Reshaping a nanobody against an Actinomycetota cyclase/dehydrase

A phenylalanine on a helix of the target, a cyclase/dehydrase from Actinomycetota, is the landmark of this site: all three binding loops (CDRs) of the starting nanobody touch it. Every structure and every effect on binding described here is predicted by computer, and none is measured.

Target sequence: MIEIERVGRVNAPISDVWTVVSDANRAPDWFSFADRTDVIEGTGVGQRRTQHGRWDGKRSEIDQEIIEFIPDKLIAWKHTAERLNGKPAPVYSSSSVFRIELEPDGDATIVRLRTLQQPADTLRKIAMKLFGTRDITRRMEDSLHRLRSAVDGS

Starting nanobody: QVQLQESGGGLVMTGGSLRLSCAVSGRTSSLAIVAWFRQAPGKEREFVSGMFLSIGVTYSADSVKDRFTISRDKTKNTVYLQMNSLKPEDTAVYYCAAIRARSFFDPLDPEDYDYWGQGTQVTVSS

The predicted pose of the binder on its target:
């Protein structure tokens, strides 16, 4: 299990932050993993989404299912499929989960971004630890930075 | 810009040994992995052995892991493949290849390797 976490403080009430981070349509405003996230069907737990982004110059698509959804507190999804330039992506992990956790801090909000990935084998674990962590960390940090502005321009 | 130059191929008898060299030049600090692939006539290019350059960890295909050893001389920017107990089925063109450091790649898939050498022929006679 490889876990990556970044924490940031957003100077906005928790309900305002929740409105942004829980809404797939707001992903382009703050979430540096996504150029767009489409809702395919459903609401809350079991909602299916497709995240569209770029990865190493290729178009990335990640099919997702919401597995935790607690308003003002927690949204999490698992990856159900991944594609690069329309082709199935190499399988690096037997499971991948992304979590967004909110906690109040006075009139502000502490936002925790977490990934939990189970590597498919030892070789993939080494590659992910050496090279995968940096880009995920950078996107998390950028997302937390962008979130501060995205909440203001809601 | 990275260039890879293989050398050391040739004809060897079954049970013999051979050491291949891959001279790596150019912007070598950008590389994550250097690996060896091989291609026999009429077959697809297959992974042989690779090394994560930053930590020196190596990995090899099951068919060769007990006979082939990948190593590196950092002072010469050269990666070696020591091939022992050679068999006729090891006959192939051997390629040195490298992956740029990036977040997603399959260390075993030749399609993910950015730079390739010209290849060197290894022929194992019975």
């Amino acid at each position: 299990m490889i876990e990556i976490e970044r924490v940031g403080r957003v100077n906005a009430p928790i309900s305002d932050v929740w409105t942004v981070v829980s809404d797939a349509n707001r992903a382009p405003d703050w979430f540096s993993f996504a150029d767009r996230t489409d809702v395919i069907e459903g609401t809350g737990v079991g909602q299916r989404r497709t995240q569209h982004g770029r990865w190493d110059g290729k178009r990335s698509e990640i099919d997702q299912e919401i597995i935790e959804f607690i308003p003002d507190k927690l949204i999490a999804w698992k990856h159900t499929a991944e594609r690069l330039n329309g082709k199935p992506a190499p399988v690096y992990s037997s499971s991948s989960v992304f979590r967004i956790e909110l906690e109040p801090d006075g009139d502000a909000t502490i936002v925790r971004l977490r990934t939990l990935q189970q590597p498919a084998d030892t070789l993939r674990k080494i590659a992910m630890k050496l090279f995968g962590t940096r880009d995920i960390t950078r996107r998390m940090e950028d997302s937390l930075h962008r979130l501060r502005s995205a909440v203001d321009g809601s | 810009q990275v260039q890879l130059q293989e050398s050391g191929g040739g004809l060897v008898m079954t049970g013999g040994s051979l050491r291949l060299s891959c001279a790596v030049s150019g912007r070598t600090s950008s590389l994550a992995i250097v690996a060896w692939f091989r291609q026999a006539p009429g077959k697809e290019r297959e992974f042989v052995s690779g090394m994560f350059l930053s930590i020196g960890v190596t990995y090899s295909a099951d068919s060769v892991k007990d006979r082939f050893t990948i190593s590196r001389d950092k002072t010469k920017n050269t990666v070696y493949l020591q091939m022992n107990s050679l068999k006729p089925e090891d006959t192939a063109v051997y390629y040195c290849a490298a992956i740029r450091a990036r977040s997603f790649f399959d260390p075993l898939d030749p399609e993910d390797y950015d730079y390739w050498g010209q290849g060197t022929q290894v022929t194992v006679s019975s």

Residues are numbered sequentially along each chain, without an antibody numbering scheme. The landmark is target Phe131, which forms a hydrophobic patch with Leu123, Ile126, Ala127 and Leu130. The target also offers aromatic Trp55 and Tyr92 and charged Asp56, Lys58, Arg124 and Asp135. Each round changes the nanobody and compares the variant with the parent sequence, the best design so far.

Round 1. Ser54Gln + Pro107Phe is expected to be a much weaker binder than the starting design. In the parent sequence, Ser54 of CDR2 grazes target Leu130, and Pro107 of CDR3 rests on target Leu123. Both replacements are larger, and losing proline also frees the backbone. The variant has no reliable docked structure, so neither change can be singled out.

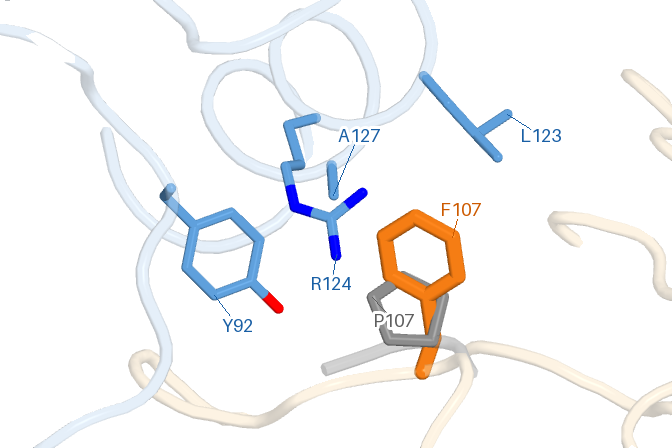
Pro107Phe beside target Tyr92, Leu123, Arg124 and Ala127, with the old side chain gray, the new one orange and the target's residues blue. These views use one predicted model apiece and draw its polar contacts as dashes; the text counts only contacts that most of the models share.

Round 2. With Phe52Trp + Leu108Asn, the nanobody is expected to be a much weaker binder, and it finds no convincing position on the target. Phe52 of CDR2 lies against target Leu123, Ile126, Ala127, Leu130 and Phe131, where a double ring may be too bulky. In CDR3, polar Asn108 replaces a leucine that covers target Leu123.

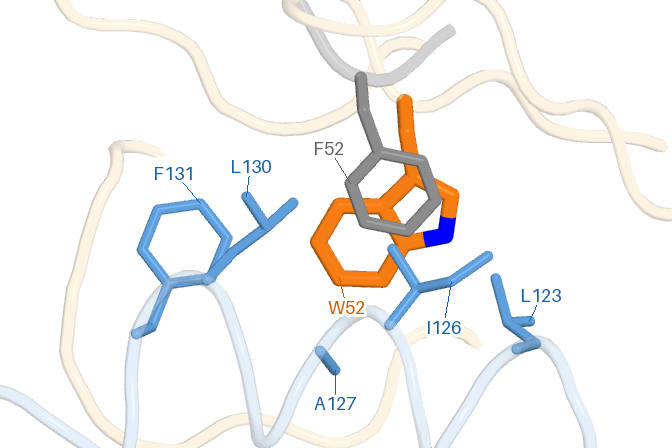
Phe52Trp among target Leu123, Ile126, Ala127, Leu130 and Phe131.

Round 3. Arg100Leu + Phe105Ser, both in CDR3, gives what is expected to be a weaker binder, with an uncertain binding mode. Arg100 has no lasting contact in the parent sequence, whereas Phe105 presses on target Ala127 and Phe131 and hydrogen-bonds through its backbone to target Tyr92. Serine could keep a backbone bond but cannot replace the ring, which makes it the likelier cause.

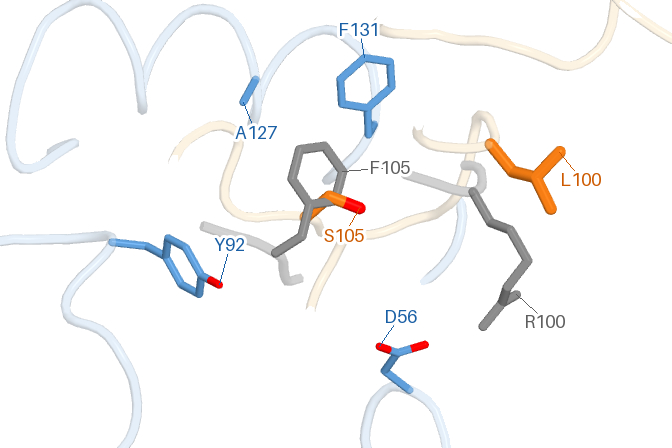
Phe105Ser and Arg100Leu with target Asp56, Tyr92, Ala127 and Phe131.

Round 4. The CDR2 pair Ile55Val + Tyr59Arg is expected to make a much weaker binder, and no trustworthy complex emerges. Ile55 covers target Leu130, and Tyr59 covers target Leu123. Shortening one side chain and putting a charge on the other plausibly weakens the seal over these leucines.

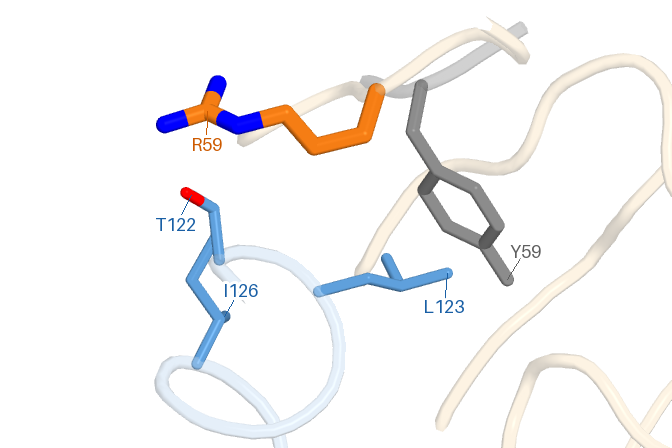
Tyr59Arg near target Thr122, Leu123 and Ile126.

Round 5. After Ala32Ile + Leu108Trp, the design is expected to be a much weaker binder. Ala32 of CDR1 sits against target Phe131, and Leu108 against target Leu123. Both replacements stay hydrophobic but need more room. Crowding is possible, though the placement is too uncertain to show it.

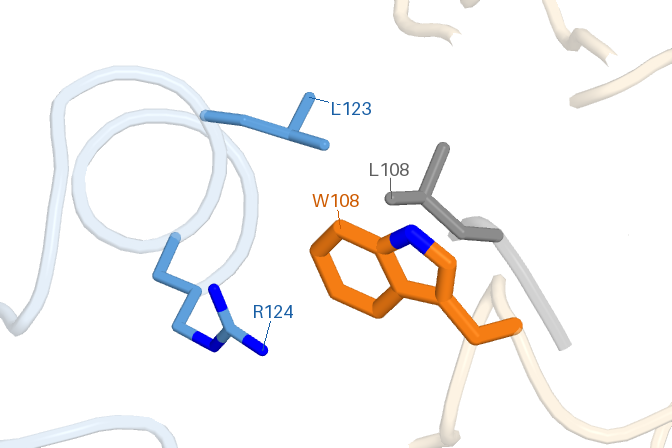
Leu108Trp beside target Leu123 and Arg124.

Round 6. Ala32Gly + Ser103Met + Leu108Ile is expected to be a stronger binder and becomes the parent sequence. Ser103 of CDR3 touches target Trp55 and hydrogen-bonds to target Asp135. Met103 gives up that bond, but its long, flexible side chain reaches target Trp55, Tyr92, Met128, Phe131 and Gly132. Gly32 only brushes Phe131, Ile108 lets go of Leu123, and binder Phe105 loses Ala127. Meanwhile binder Ile33 meets Phe131, binder Arg100 forms a salt bridge with target Asp56, and binder Arg102 nears the like charge of target Lys58. Methionine's broad nonpolar contact is a plausible source of the gain, but the three changes share the credit.

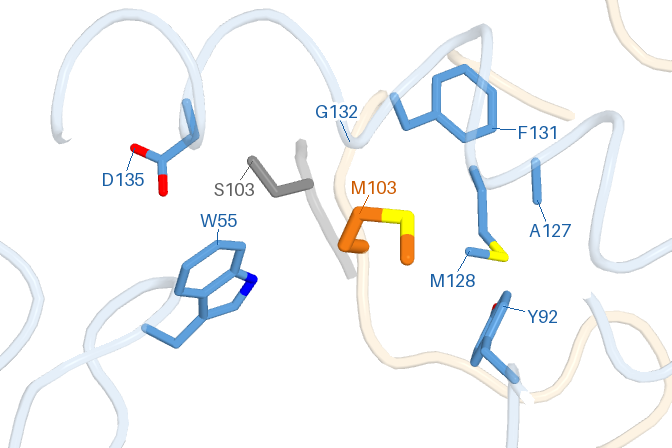
Ser103Met amid target Trp55, Tyr92, Met128, Phe131, Gly132 and Asp135.

Round 7. Phe52Leu + Phe105Tyr is expected to be a much weaker binder, without a dependable docking arrangement. Both phenylalanines contact target Phe131 in the parent sequence. Leucine offers the helix less surface, while tyrosine brings a hydroxyl toward a nonpolar area, and either could be costly.

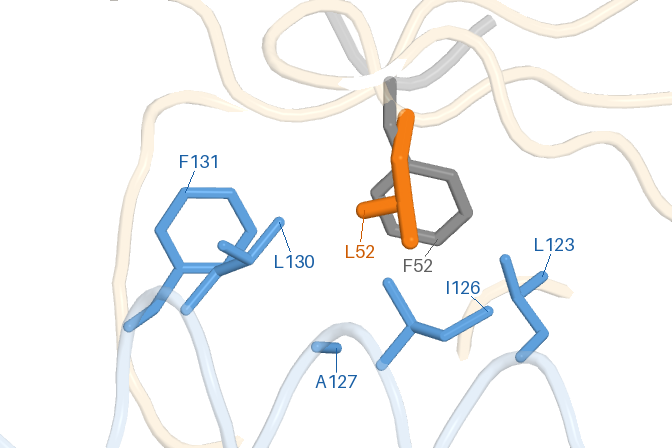
Phe52Leu against target Leu123, Ile126, Ala127, Leu130 and Phe131.

Round 8. Changing CDR3 by Arg100Ser + Ala101Asn + Met103Ile yields what is expected to be a weaker binder. Ser100 loses the salt bridge to target Asp56, and polar Asn101 takes over alanine's contact with target Phe131. Ile103 keeps target Trp55 and Gly132, adds Asp135 and makes a backbone hydrogen bond to Asp56, but misses Tyr92, Met128 and Phe131. The new contacts apparently do not repay the losses.

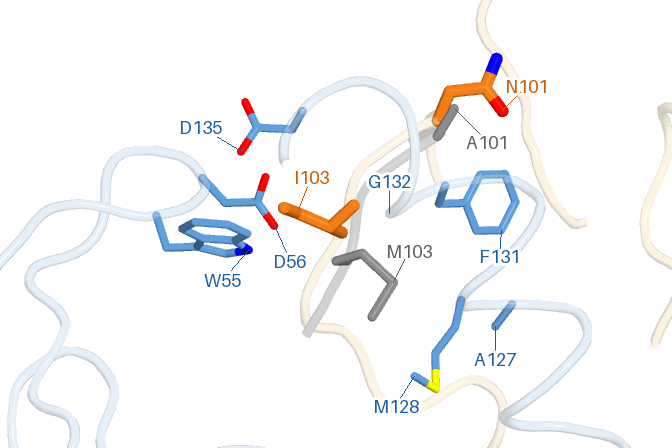
Met103Ile and Ala101Asn near target Trp55, Asp56, Met128, Phe131, Gly132 and Asp135.

Round 9. Ala101Val + Pro107Phe is expected to be a much stronger binder, and both changes are carried forward. Val101 keeps the contact with target Phe131 using a larger nonpolar group. Where proline touches only target Leu123, Phe107 spans Tyr92, Leu123, Arg124 and Ala127, bridging a loop and a helix. The gain comes even though binder Asp106 loses its salt bridge to Arg124. Pro107Phe also appears in round 1, so that loss may reflect Ser54Gln or the different parent sequence.

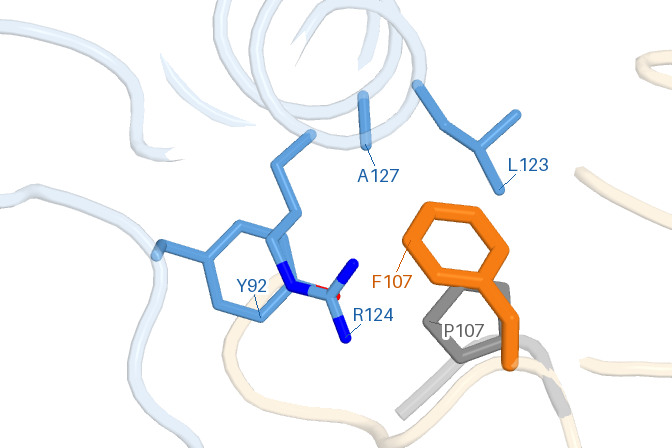
Pro107Phe with target Tyr92, Leu123, Arg124 and Ala127.

Round 10. With Phe107Pro + Glu111Asp, the variant is expected to be a much weaker binder. CDR3 position 111 has no stable target contact with either acid. Pro107 retreats to target Leu123 alone, and binder Met103 loses target Tyr92, Met128 and Phe131. Binder Asp106 regains its salt bridge with target Arg124, to little avail. The ring at 107 seems to help hold the rest of the loop in place.

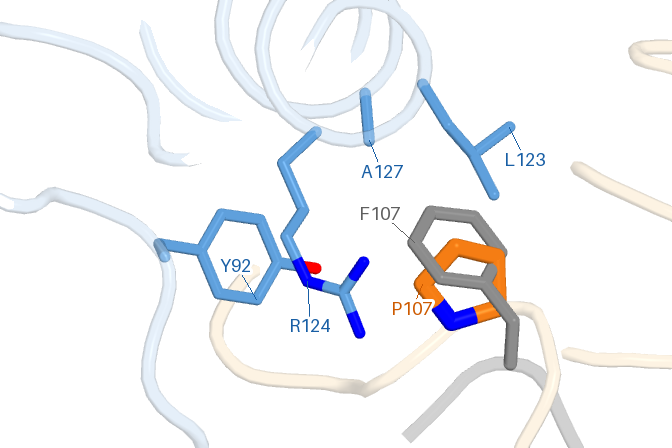
Phe107Pro beside target Tyr92, Leu123, Arg124 and Ala127.

Round 11. Ser54Ala + Met103Ile + Asp106Tyr is expected to be a much weaker binder, and its position on the target is unresolved. In the parent sequence, Ser54 and Asp106 only skim target Leu130 and Pro90, respectively, while Met103 lies against target Tyr92, Met128, Phe131 and Gly132. As in round 8, the shorter, branched isoleucine may lack the reach, though the bulky tyrosine could also interfere.

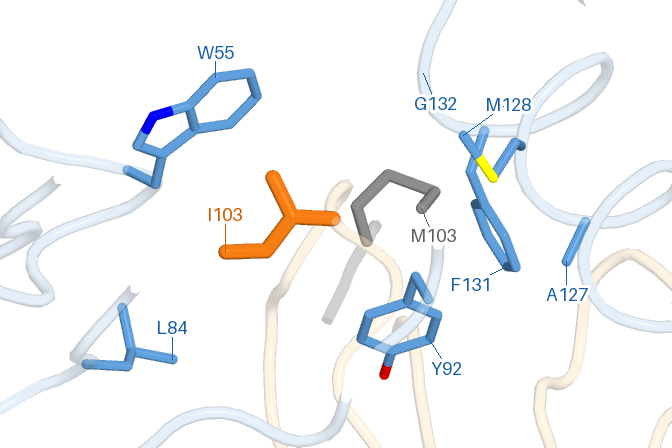
Met103Ile near target Trp55, Tyr92, Met128, Phe131 and Gly132.

Round 12. The variant carrying Phe52Ile + Phe107Glu is expected to be a much weaker binder and cannot be placed reliably. It removes two rings that both cover target Leu123 and Ala127. Glutamate might in principle pair with target Arg124, but it would bring a charge onto a largely hydrophobic surface.

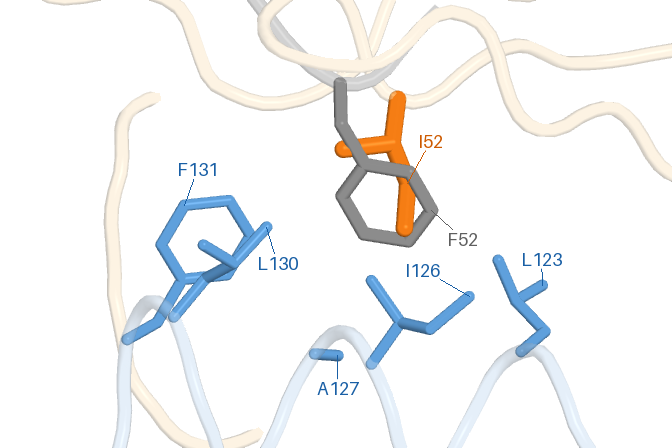
Phe52Ile among target Leu123, Ile126, Ala127, Leu130 and Phe131.

Round 13. Gly32Val + Arg102Phe results in what is expected to be a much weaker binder, with no settled complex. Replacing Arg102 in CDR3 removes a possible repulsion from target Lys58, but also a salt bridge to target Asp56. Valine adds a branched side chain near target Phe131 and, like isoleucine in round 5, may not fit there.

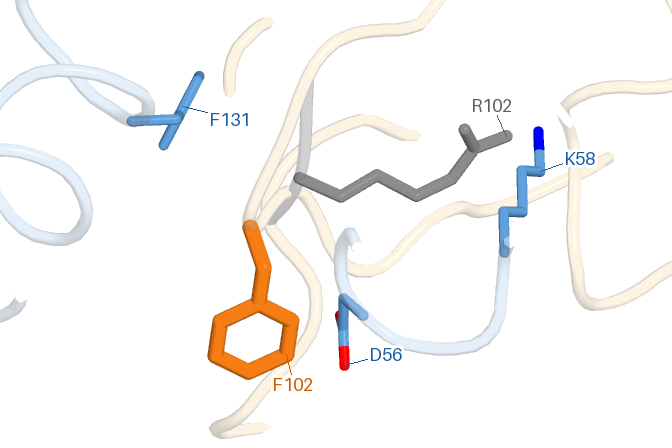
Arg102Phe with target Asp56, Lys58 and Phe131.

Round 14. Ser54Ala + Phe107Pro is expected to be a much weaker binder. Ala54 loses serine's faint contact with target Leu130. The rest repeats round 10: Pro107 touches only target Leu123, the binder's Asp106 bridges to target Arg124 again, and its Met103 leaves target Tyr92, Met128 and Phe131. The same pattern with a different companion change points to the loss of Phe107.

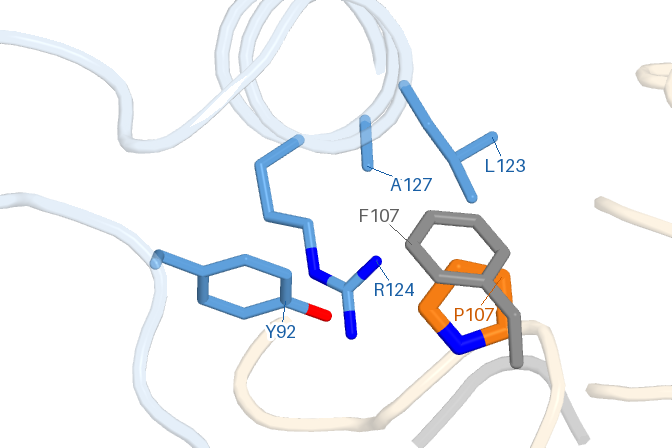
Phe107Pro against target Tyr92, Leu123, Arg124 and Ala127.

Round 15. Given Ser54Asn + Phe107Leu, the nanobody is expected to be a much weaker binder. Asn54 grazes target Leu130 just as serine does. Leu107 reaches only target Leu123, and binder Met103 trades target Tyr92, Met128 and Phe131 for Ile136. Hydrophobicity alone therefore seems insufficient at 107, where the size and flat face of a ring probably matter.

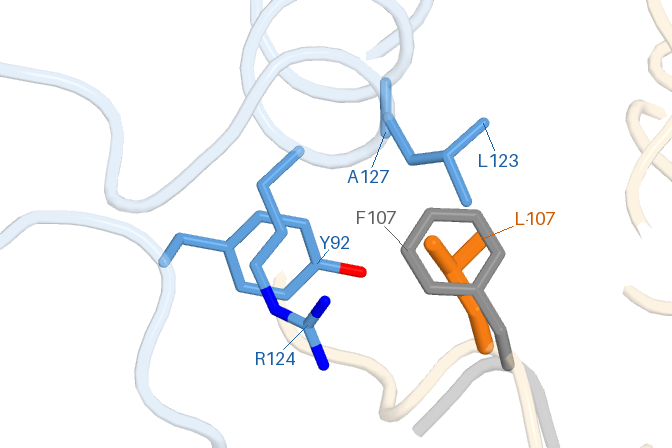
Phe107Leu near target Tyr92, Leu123, Arg124 and Ala127.

Round 16. Asp106Gln + Ile108Phe is expected to be a stronger binder and takes over as the parent sequence. Gln106 settles against target Pro90, which aspartate only skims, and Phe108 lightly touches target Leu123, where isoleucine has no lasting contact. Binder Phe107 gives up target Ala127. A longer, neutral side chain may suit the nonpolar proline better than a carboxylate does, but the two changes cannot be separated.

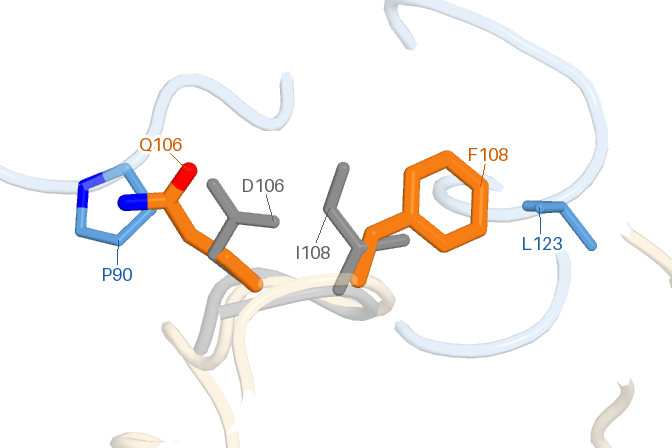
Asp106Gln and Ile108Phe with target Pro90 and Leu123.

Round 17. Ile33Arg + Arg102Val + Met103Lys is expected to be a much weaker binder, with no credible bound arrangement. Ile33 of CDR1 and Met103 both contact target Phe131, so the variant puts two positive charges in place of nonpolar packing. Lysine roughly matches methionine's length, but its charged tip is costly to bury. Val102 also removes the arginine lying against target Asp56.

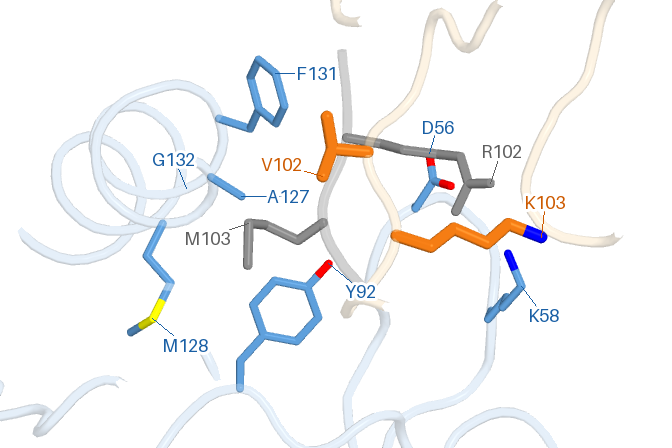
Met103Lys and Arg102Val, with the variant laid onto the earlier design's pose, near target Asp56, Lys58, Tyr92, Met128 and Phe131.

Round 18. With Arg100Lys + Phe107Ile, the design is expected to be a much weaker binder, and its docking is unclear. Lysine keeps the charge that pairs with target Asp56 but has a different reach and geometry. Isoleucine, like leucine in round 15, probably cannot cover target Tyr92, Leu123 and Arg124 together.

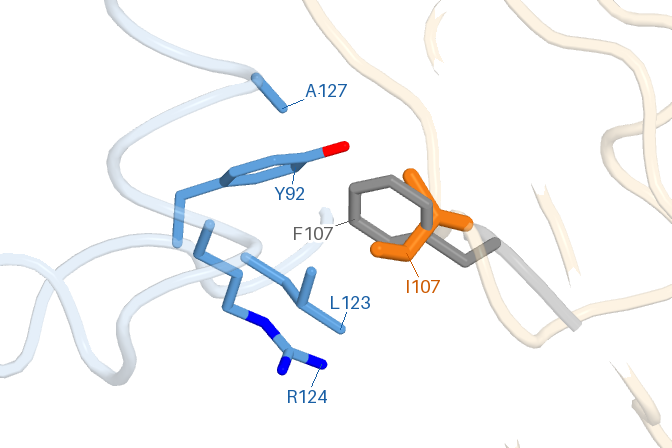
Phe107Ile beside target Tyr92, Leu123, Arg124 and Ala127.

The best design overall comes from round 16 and differs from the start by Ala32Gly + Ala101Val + Ser103Met + Asp106Gln + Pro107Phe + Leu108Phe. It is expected to be a much stronger binder than the starting nanobody, and its interface is predicted with confidence.

Final nanobody: QVQLQESGGGLVMTGGSLRLSCAVSGRTSSLGIVAWFRQAPGKEREFVSGMFLSIGVTYSADSVKDRFTISRDKTKNTVYLQMNSLKPEDTAVYYCAAIRVRMFFQFFDPEDYDYWGQGTQVTVSS

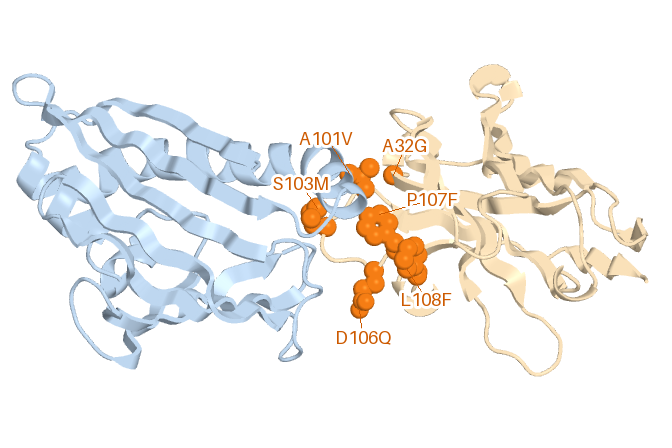
The whole final complex, with the target pale blue, the nanobody pale orange and the side chains that differ from the start as orange spheres.

For this target, the predictions favor broad hydrophobic coverage of the helical patch. Binder Phe52 stretches from target Leu123 to Phe131, flanked by binder Ile55 and Tyr59, while binder Ile33, Val101 and Phe105 surround Phe131. The best-supported preference is phenylalanine at binder position 107, against target Tyr92, Leu123 and Arg124. Position 103 favors a long, flexible, nonpolar methionine reaching target Tyr92, Met128, Phe131 and Gly132. Binder Phe104, never varied, covers target Trp55, Leu84 and Pro90. Around this core, the predictions favor arginines at binder positions 100 and 102 toward target Asp56 and, more tentatively, neutral glutamine at 106 together with phenylalanine at 108.

They disfavor replacing Phe52, Phe105 or Phe107, placing branched side chains at 32 or 103, bringing charges onto the hydrophobic patch, and giving up aromatic packing to recover the salt bridge with target Arg124. Because every round combines changes, each preference at a single position remains an inference.